# Nanobody mutations against a Kribbella GNAT-like C-terminal domain-containing protein

Target sequence: MLSTHRQVTGRAGAGLFPLWGPPLRFRSADVQIGRHSFTRAQLALGDGPAGYGLMIHVPPIGPLDATASEESISAAERYFAQWYPEEPVTVFSCTSWLLDPQLAEYLHPESNILRFQRRFTLLPELPPDDPHEGDREMMRLGLQVTPPERSLEAEDLARVPQHTTLQRAFVAHLRSGRHWAKRTGVRLPAAP

Starting nanobody, numbered sequentially along the chain: QVQLQESGGGLVQPGGSLRLSCAASGSISSFVFLGWYRQAPGKQRELVAAIILGSFIKYADSVKGRFTISRDNAKNTVYLQMNSLKPEDTAVYYCTAQPFGEDDLYWGQGTQVTVSS

Predicted starting complex, target first:
Amino acid sequence: MLSTHRQVTGRAGAGLFPLWGPPLRFRSADVQIGRHSFTRAQLALGDGPAGYGLMIHVPPIGPLDATASEESISAAERYFAQWYPEEPVTVFSCTSWLLDPQLAEYLHPESNILRFQRRFTLLPELPPDDPHEGDREMMRLGLQVTPPERSLEAEDLARVPQHTTLQRAFVAHLRSGRHWAKRTGVRLPAAP
Amino acid sequence: QVQLQESGGGLVQPGGSLRLSCAASGSISSFVFLGWYRQAPGKQRELVAAIILGSFIKYADSVKGRFTISRDNAKNTVYLQMNSLKPEDTAVYYCTAQPFGEDDLYWGQGTQVTVSS
């Protein structure tokens, strides 16, 4: 039985926590395949396994190029079908600040981030336990600035450089009294 | 375009049960999200229960163990079985659905549930 675990998800980057029964472990091994890395996951359901999925991660190793991203996902489908045939992938998921639709208020519609977002079906937002969770993730992963463990305050925002559109968007959004969100998007594997 | 129609609401005593139904005008087997939200007077809408990707079920903490979401793909119907009802469950209950490939939820008109002594 796989169930959703509510503890800190930052160890796996972004995604649904893969939870495990006693003989299973999913969280410790990301497989890098081109632009993305991938974590095997078992989908939870109330009375048994619902199937298998792959969590997509977006490591900060360069631009989120649309062609590189699609090639990576396609290669992952082939890799996991070859090496884990007993785990047929029924869904890809990505949980990240990158999927926050509020970014469209600040970024060009053809930016790499917004093009990446459009590849997913965005699931409804669930209220976070901590309203700053998305803010800290975007600060840490998107801006590569270490956030404080506490609520963000004006002096923390003042330390963010203002050189890029993303940096300016981060600060402006928070100063307007709003928060950034980790969002989850899903996509289906390509049809056989 | 998906149309959703709720039924089964009403007045019930605390501790009682109701079963809500939601008929959809499309094949629900292809939806990424099927769910129930509720809105009490003066409060924001909140998620009650959802079926995600046809199999993953999530409940609000306040209803776990008392409510059960289910579906019948042949009838294109989603259900919410509500047991051990409390006055705090009083709200308008909305069925929601999200087809794969669409980012917005479709909403029904809502059905009133009133739990009162």

All structures here are computer models, and the binding outcomes are predicted from them rather than measured.

## Candidate 1: p.Val32Phe/p.Gly101Asn

In the binder, CDR1 Val32 packs on target Leu123, and the backbone of CDR3 Gly101 hydrogen-bonds to target Thr121. What happens when both grow larger?

Result: A better predicted binder emerges and becomes the parent sequence. The pose shifts: Phe32 meets target Leu45 and Val186, while Asn101 only grazes Thr121. Binder Ser29 gains hydrogen bonds to target Gly46 and Asp47, which may offset the lost bond.

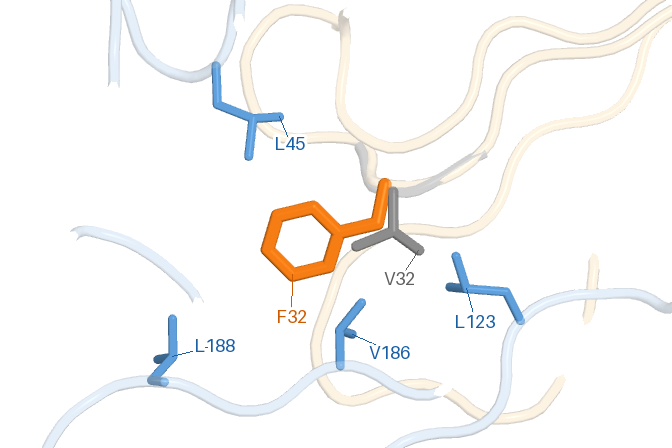
Close-up of p.Val32Phe (old side chain gray, new orange) by target Leu45, Leu123 and Val186 (blue), with the old binder laid onto the new pose. Here and below, any dashes link polar atoms that lie close in one sampled model; a bond that most other predictions lack is treated as absent in the text.

## Candidate 2: p.Pro99Phe/p.Phe100Tyr/p.Asn101Gly

Binder Pro99 has no steady contact, Phe100 rests on target Val186, Arg187 and Leu188, and Asn101 grazes target Thr121. How does this rewritten CDR3 fare?

Result: The predicted loss is large, with no reliable pose. Removing proline may loosen the loop, though the three effects cannot be separated.

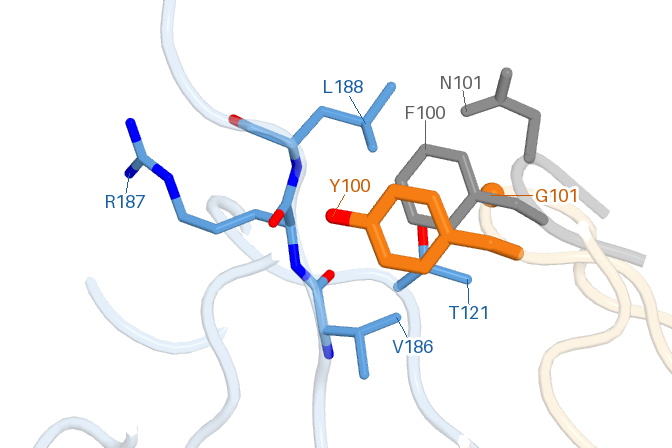
p.Phe100Tyr/p.Asn101Gly overlaid on the parent pose, near target Thr121, Val186 and Leu188.

## Candidate 3: p.Ser29Arg/p.Leu53Val/p.Gly54Asp/p.Leu105Gly

Binder Ser29 bonds to target Gly46 and Asp47. In CDR2, Leu53 packs on target Leu123 and Val186, and Gly54 skims target Ala44 and Leu45. CDR3 Leu105 lies on target Pro124. What do two new charges and two smaller side chains bring?

Result: This is a much poorer predicted binder, and its placement is uncertain. Trimming both leucines plausibly removes nonpolar packing.

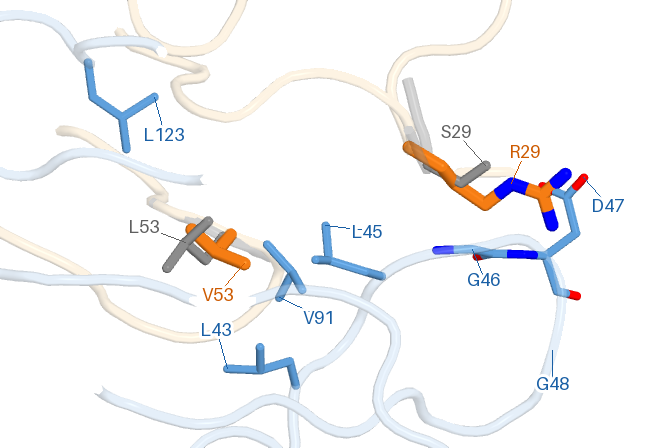
p.Leu53Val/p.Ser29Arg overlaid on the parent pose, near target Gly46, Asp47 and Leu123.

## Candidate 4: p.Ser29Leu/p.Phe56Leu/p.Leu105Phe

Binder Ser29 bonds to target Gly46 and Asp47, CDR2 Phe56 packs on target Leu43 and Met55, and Leu105 covers target Pro124. What follows when all three receive different, nonpolar side chains?

Result: A large predicted loss follows, without a dependable pose. Shape may matter at 56 or 105, since both stay hydrophobic.

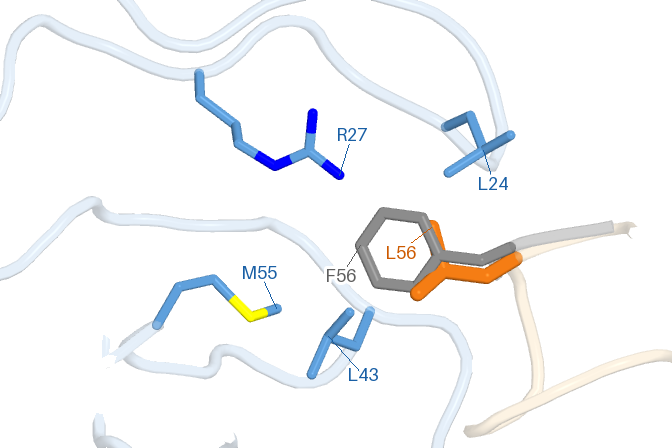
p.Phe56Leu overlaid on the parent pose, near target Leu43 and Met55.

## Candidate 5: p.Ser29Leu/p.Phe32Val/p.Asn101Thr

Binder Ser29 bonds to target Gly46 and Asp47, Phe32 packs on target Leu45 and Val186, and Asn101 brushes target Thr121. How do leucine, valine and threonine compare?

Result: They give a predicted gain and form the new parent sequence. Leu29 keeps the backbone bond to Gly46 but loses the bond to Asp47. Val32 packs on target Leu123 and Val186, Thr101 on target Leu188, and binder Phe100 gains target Leu45 and Val91. This redistributed nonpolar packing may explain the gain.

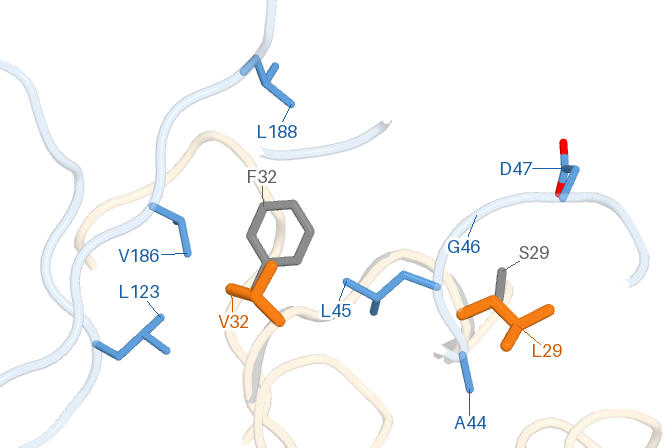
p.Ser29Leu/p.Phe32Val beside target Gly46, Asp47, Leu123 and Val186.

## Candidate 6: p.Phe33Ile/p.Ser55Asp/p.Phe56Val/p.Leu105Lys

Binder Phe33 and Leu105 both touch target Pro124, Ser55 bonds to the backbone of target Ala44, and Phe56 lies against target Arg25 and Leu43. What comes of removing two rings and adding two charges?

Result: A far poorer predicted binder, with no convincing pose. Smaller side chains probably cover less surface, and lysine may suit Pro124's nonpolar ring badly.

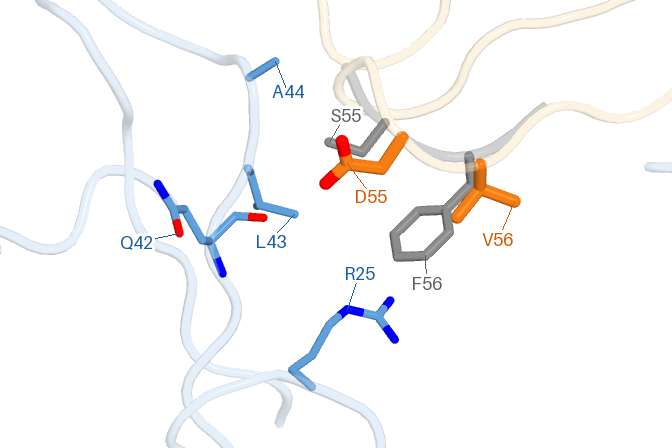
p.Phe56Val/p.Ser55Asp overlaid on the parent pose, near target Arg25, Leu43 and Ala44.

## Candidate 7: p.Val32Phe/p.Phe100Tyr/p.Asp103Asn

Binder Val32 packs on target Leu123 and Val186, and Phe100 on target Leu45, Val91 and Leu188. CDR3 Asp103 only skims target Thr121 and Leu122. What do an added ring, a hydroxyl and a neutral amide do?

Result: The predicted loss is large. Asn103 bonds to the Leu122 backbone, but Phe32 finds no new partners, Tyr100 keeps only Leu188, and binder Leu29 loses its bond to target Gly46. The lost contacts may outweigh the new bond.

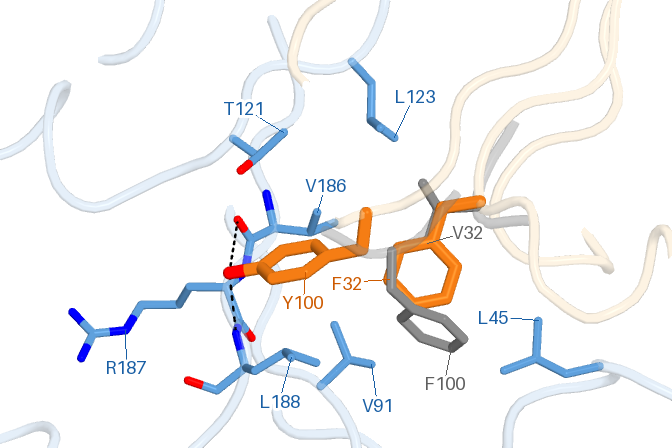
p.Phe100Tyr/p.Val32Phe among target Val91, Leu123, Val186 and Leu188.

## Candidate 8: p.Phe31Arg/p.Leu53Ile/p.Phe100Arg/p.Leu105His

Binder Phe31 grazes target Leu45, while Phe100 packs on it and on target Val91 and Leu188. Binder Leu53 touches target Leu43, and Leu105 target Pro124. How does this more polar set perform?

Result: It is a much poorer predicted binder that the model cannot place reliably. Burying arginine's charge among leucines and valines is probably costly.

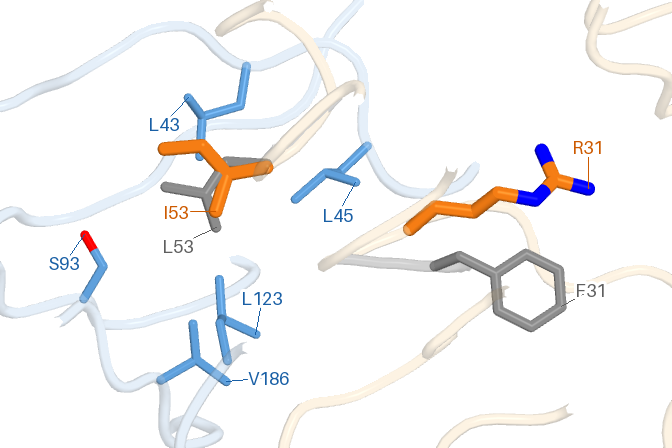
p.Leu53Ile/p.Phe31Arg overlaid on the parent pose, near target Leu43 and Leu45.

## Candidate 9: p.Lys58Leu/p.Tyr59Lys

CDR2 Lys58 forms a salt bridge with target Asp129, and both packs on target Pro127 and bonds to its backbone. Binder Tyr59 brushes that proline. What if the lysine moves one position along?

Result: A large predicted loss leaves the pose unresolved. Leu58 cannot make the side-chain polar contacts, and Lys59 may point the wrong way to replace them.

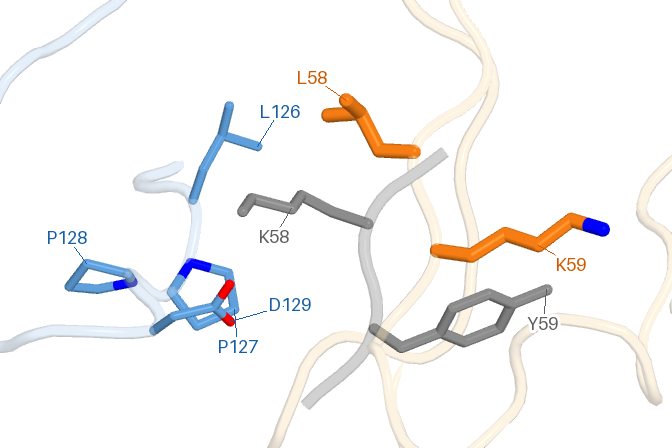
p.Lys58Leu/p.Tyr59Lys near target Pro127 and Asp129.

## Candidate 10: p.Val32Phe/p.Thr101Gly

Binder Val32 packs on target Leu123 and Val186, and Thr101 on target Leu188. What happens when one grows and the other loses its side chain?

Result: The candidate is a poorer predicted binder. Phe32 adds target Val91, but binder Phe100 loses it, and Gly101 merely grazes target Thr121. The rings may compete for space, with little to replace threonine's packing.

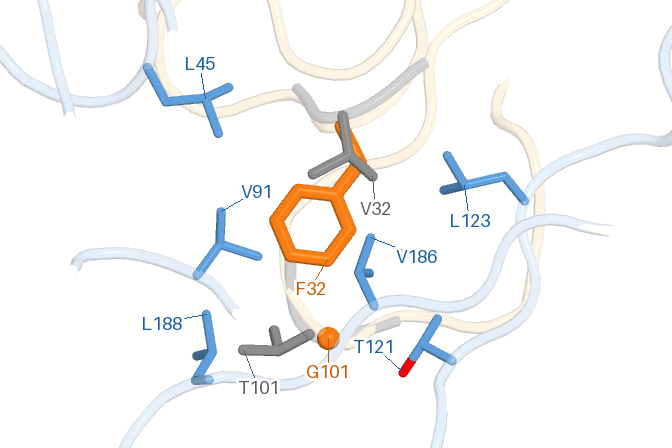
p.Val32Phe/p.Thr101Gly near target Val91, Thr121, Leu123 and Leu188.

## Candidate 11: p.Val32Phe/p.Phe100Tyr/p.Thr101Gly/p.Asp103Asn

Binder Val32 sits on target Leu123 and Val186, Phe100 on target Leu45, Val91 and Leu188, and Thr101 on Leu188. Binder Asp103 skims target Thr121 and Leu122. How do the mutations of candidates 7 and 10 behave together?

Result: The combination is a better predicted binder and becomes the parent sequence. In a shifted pose, Phe32 spans Thr121, Leu122, Leu123 and Val186. Tyr100 bonds to the Leu188 backbone, Asn103 to the Leu122 backbone, and the Gly101 backbone to Thr121. Binder Leu29 leaves target Gly46.

Only Gly101 distinguishes this from candidate 7, so glycine helps here, perhaps by letting the loop settle closer. Candidate 10 shows that it needs Tyr100, Asn103 or both to give a gain.

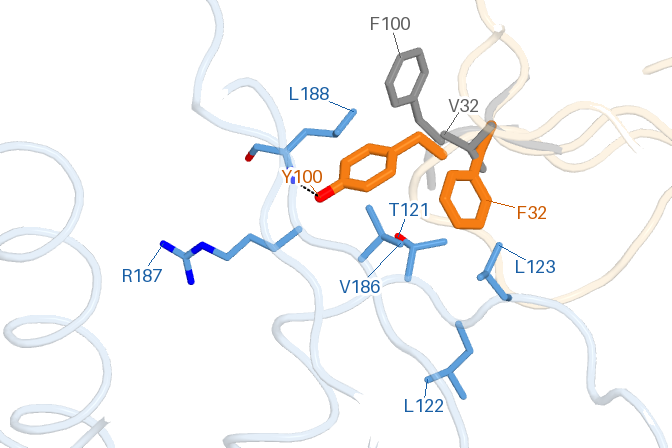
p.Phe100Tyr/p.Val32Phe by target Thr121, Leu123 and Leu188, with the old binder laid onto the new pose.

## Candidate 12: p.Phe32Leu/p.Tyr100Glu

Binder Phe32 covers target Thr121 to Leu123 and Val186. Binder Tyr100 packs on target Thr121 and Leu188, bonding to the latter's backbone. What do leucine and glutamate offer instead?

Result: They bring a large predicted loss and no trustworthy pose. Glutamate lacks the ring and, when charged, cannot donate a side-chain hydrogen bond, which may add to any packing lost at 32.

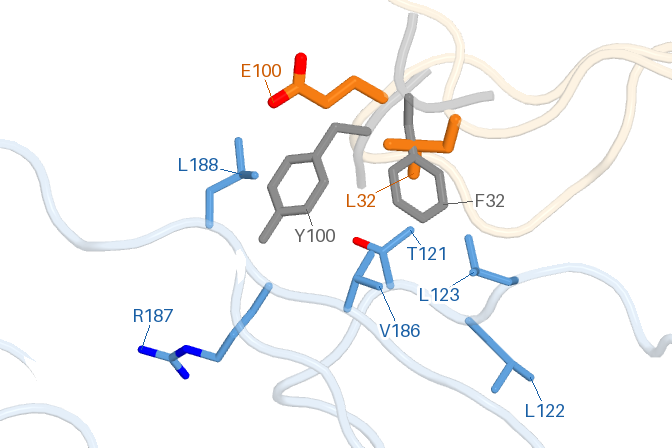
p.Phe32Leu/p.Tyr100Glu near target Thr121, Leu123, Val186 and Leu188.

## Candidate 13: p.Phe32Ile/p.Phe33Ile

Binder Phe32 covers target Thr121 to Leu123 and Val186, while Phe33 touches target Trp20 and Pro124. How do two isoleucines compare?

Result: The pair makes a poorer predicted binder. Ile32 retains only Thr121, Ile33 trades Trp20 for Leu123, and binder Ile52 loses Leu123. The branched side chains seem to cover this surface less fully.

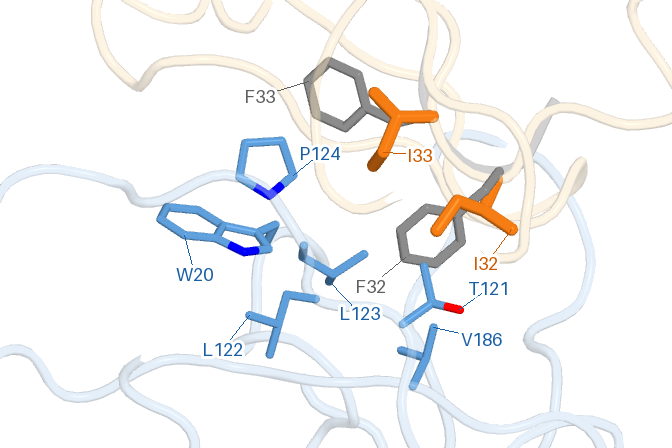
p.Phe32Ile/p.Phe33Ile beside target Trp20, Thr121, Leu123 and Pro124.

## Candidate 14: p.Phe32Val/p.Ser55Ala/p.Lys58Tyr

Binder Phe32 spans target Thr121 to Leu123 and Val186, and Ser55 grazes target Leu43, Gly48 and Pro49. Binder Lys58 now packs on target Trp20 and bonds to its backbone. What do two smaller residues and a new ring change?

Result: Predicted binding is about level, and the parent sequence stays. The pose shifts, with Val32 on Leu123 and Val186, Ala55 still making only light contact, and Tyr58 on target Leu126. Binder Leu53 gains Val186 and Tyr100 gains target Arg187, perhaps balancing the losses.

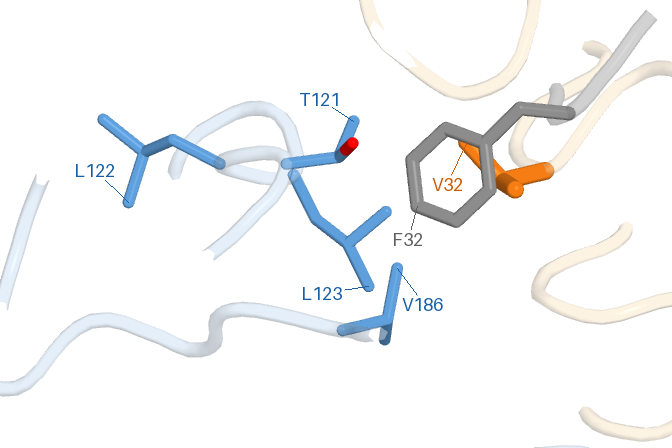
p.Phe32Val beside target Thr121, Leu122, Leu123 and Val186.

## Candidate 15: p.Gly54Ser/p.Lys58Val

Binder Gly54 has no lasting contact, while Lys58 packs and bonds at target Trp20. What is the effect of serine and valine here?

Result: The model finds a far poorer predicted binder with no settled pose. Valine may be too short to reach the target, or the CDR2 turn may need glycine's flexibility.

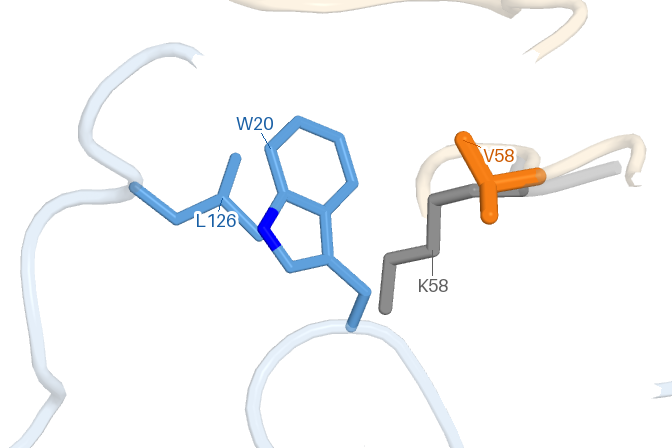
p.Lys58Val overlaid on the parent pose, near target Trp20 and Leu126.

## Candidate 16: p.Phe33Leu/p.Ile52Val/p.Leu105Tyr

Binder Phe33 touches target Trp20 and Pro124, CDR2 Ile52 packs on target Phe17, Trp20 and Leu123, and Leu105 meets Pro124. What if two shrink and one grows?

Result: A large predicted loss comes with an uncertain pose. The smaller residues may leave gaps around Trp20, while tyrosine may crowd Pro124.

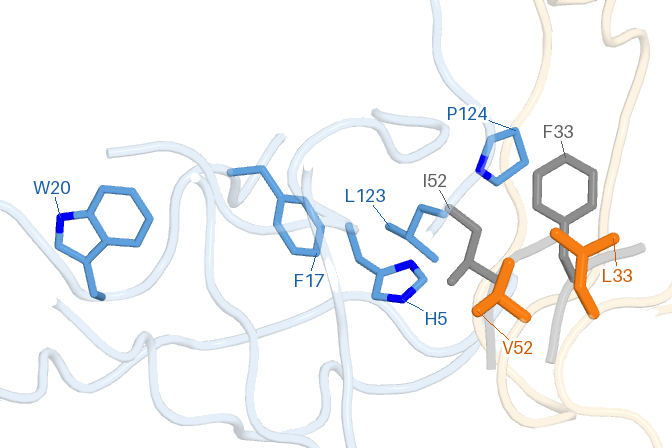
p.Ile52Val/p.Phe33Leu near target Phe17, Trp20, Leu123 and Pro124.

## Candidate 17: p.Phe32Arg/p.Ile52Val/p.Lys58Arg

Binder Phe32 and Ile52 share target Leu123, and Ile52 and Lys58 share target Trp20. How do two arginines and a valine fare?

Result: They make a much poorer predicted binder, with no reliable placement. Arg32 would bring charge to a largely nonpolar patch, a likely but unisolated cause.

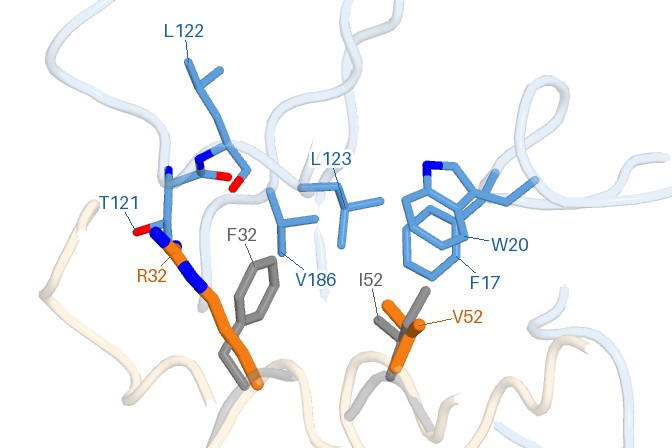
p.Phe32Arg/p.Ile52Val overlaid on the parent pose, near target Trp20, Leu123 and Val186.

## Candidate 18: p.Phe32Leu/p.Lys58Glu

Binder Phe32 covers target Thr121 to Leu123 and Val186, and Lys58 bonds to the backbone of target Trp20. What follows from a smaller side chain and a reversed charge?

Result: This is a predicted loss. Leu32 keeps all those partners except Leu122, while Glu58 leaves Trp20 and only brushes target Leu19, Gly21 and Pro23. Both weakened contacts may contribute.

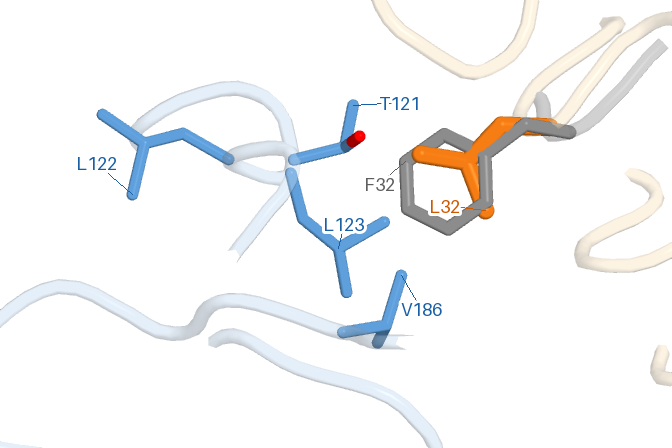
p.Phe32Leu beside target Thr121, Leu122, Leu123 and Val186.

## The final design

Candidate 11 is the best overall, a far better predicted binder than the start, with a confidently modeled interface. It carries p.Ser29Leu/p.Val32Phe/p.Phe100Tyr/p.Asp103Asn, and position 101 is glycine again.

Final sequence: QVQLQESGGGLVQPGGSLRLSCAASGSILSFFFLGWYRQAPGKQRELVAAIILGSFIKYADSVKGRFTISRDNAKNTVYLQMNSLKPEDTAVYYCTAQPYGENDLYWGQGTQVTVSS

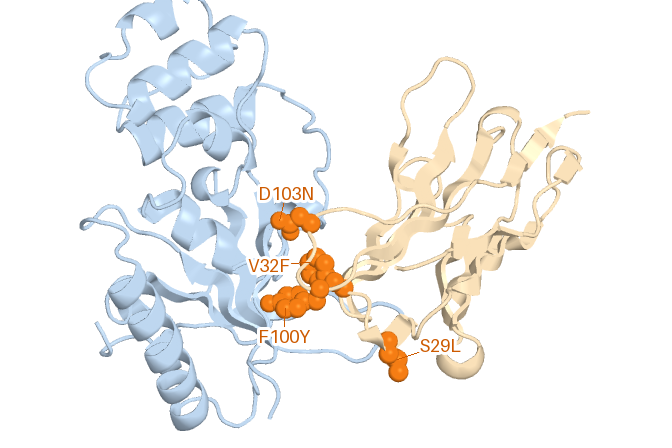
The whole final complex, with the target pale blue, the binder pale orange and side chains that differ from the start as orange spheres.

## What this target wants from a binder

The predictions favor broad nonpolar cover of two neighboring target patches. Binder Phe32 spreads over target Thr121 to Leu123 and Val186, with binder Leu53 on target Val91 and Leu105 on target Pro124. Binder Phe33, framework Leu47, Ile52 and Phe56 surround target Trp20.

They also favor neutral hydrogen-bonding groups in CDR3. Binder Gln98 and Asn103 meet the target Leu122 backbone, Tyr100 meets the target Leu188 backbone, and Gly101 bonds to target Thr121. Positions 32, 100, 101 and 103 are best chosen together. At binder position 58, a long side chain such as lysine suits Trp20, although one combination with Tyr58 and Val32 holds level.

The predictions argue against charge at binder positions 32 and 100, smaller side chains at 33, 52 and 56, short or acidic residues at 58, and replacing Leu105. These mutations all come in groups, so each warning is an inference.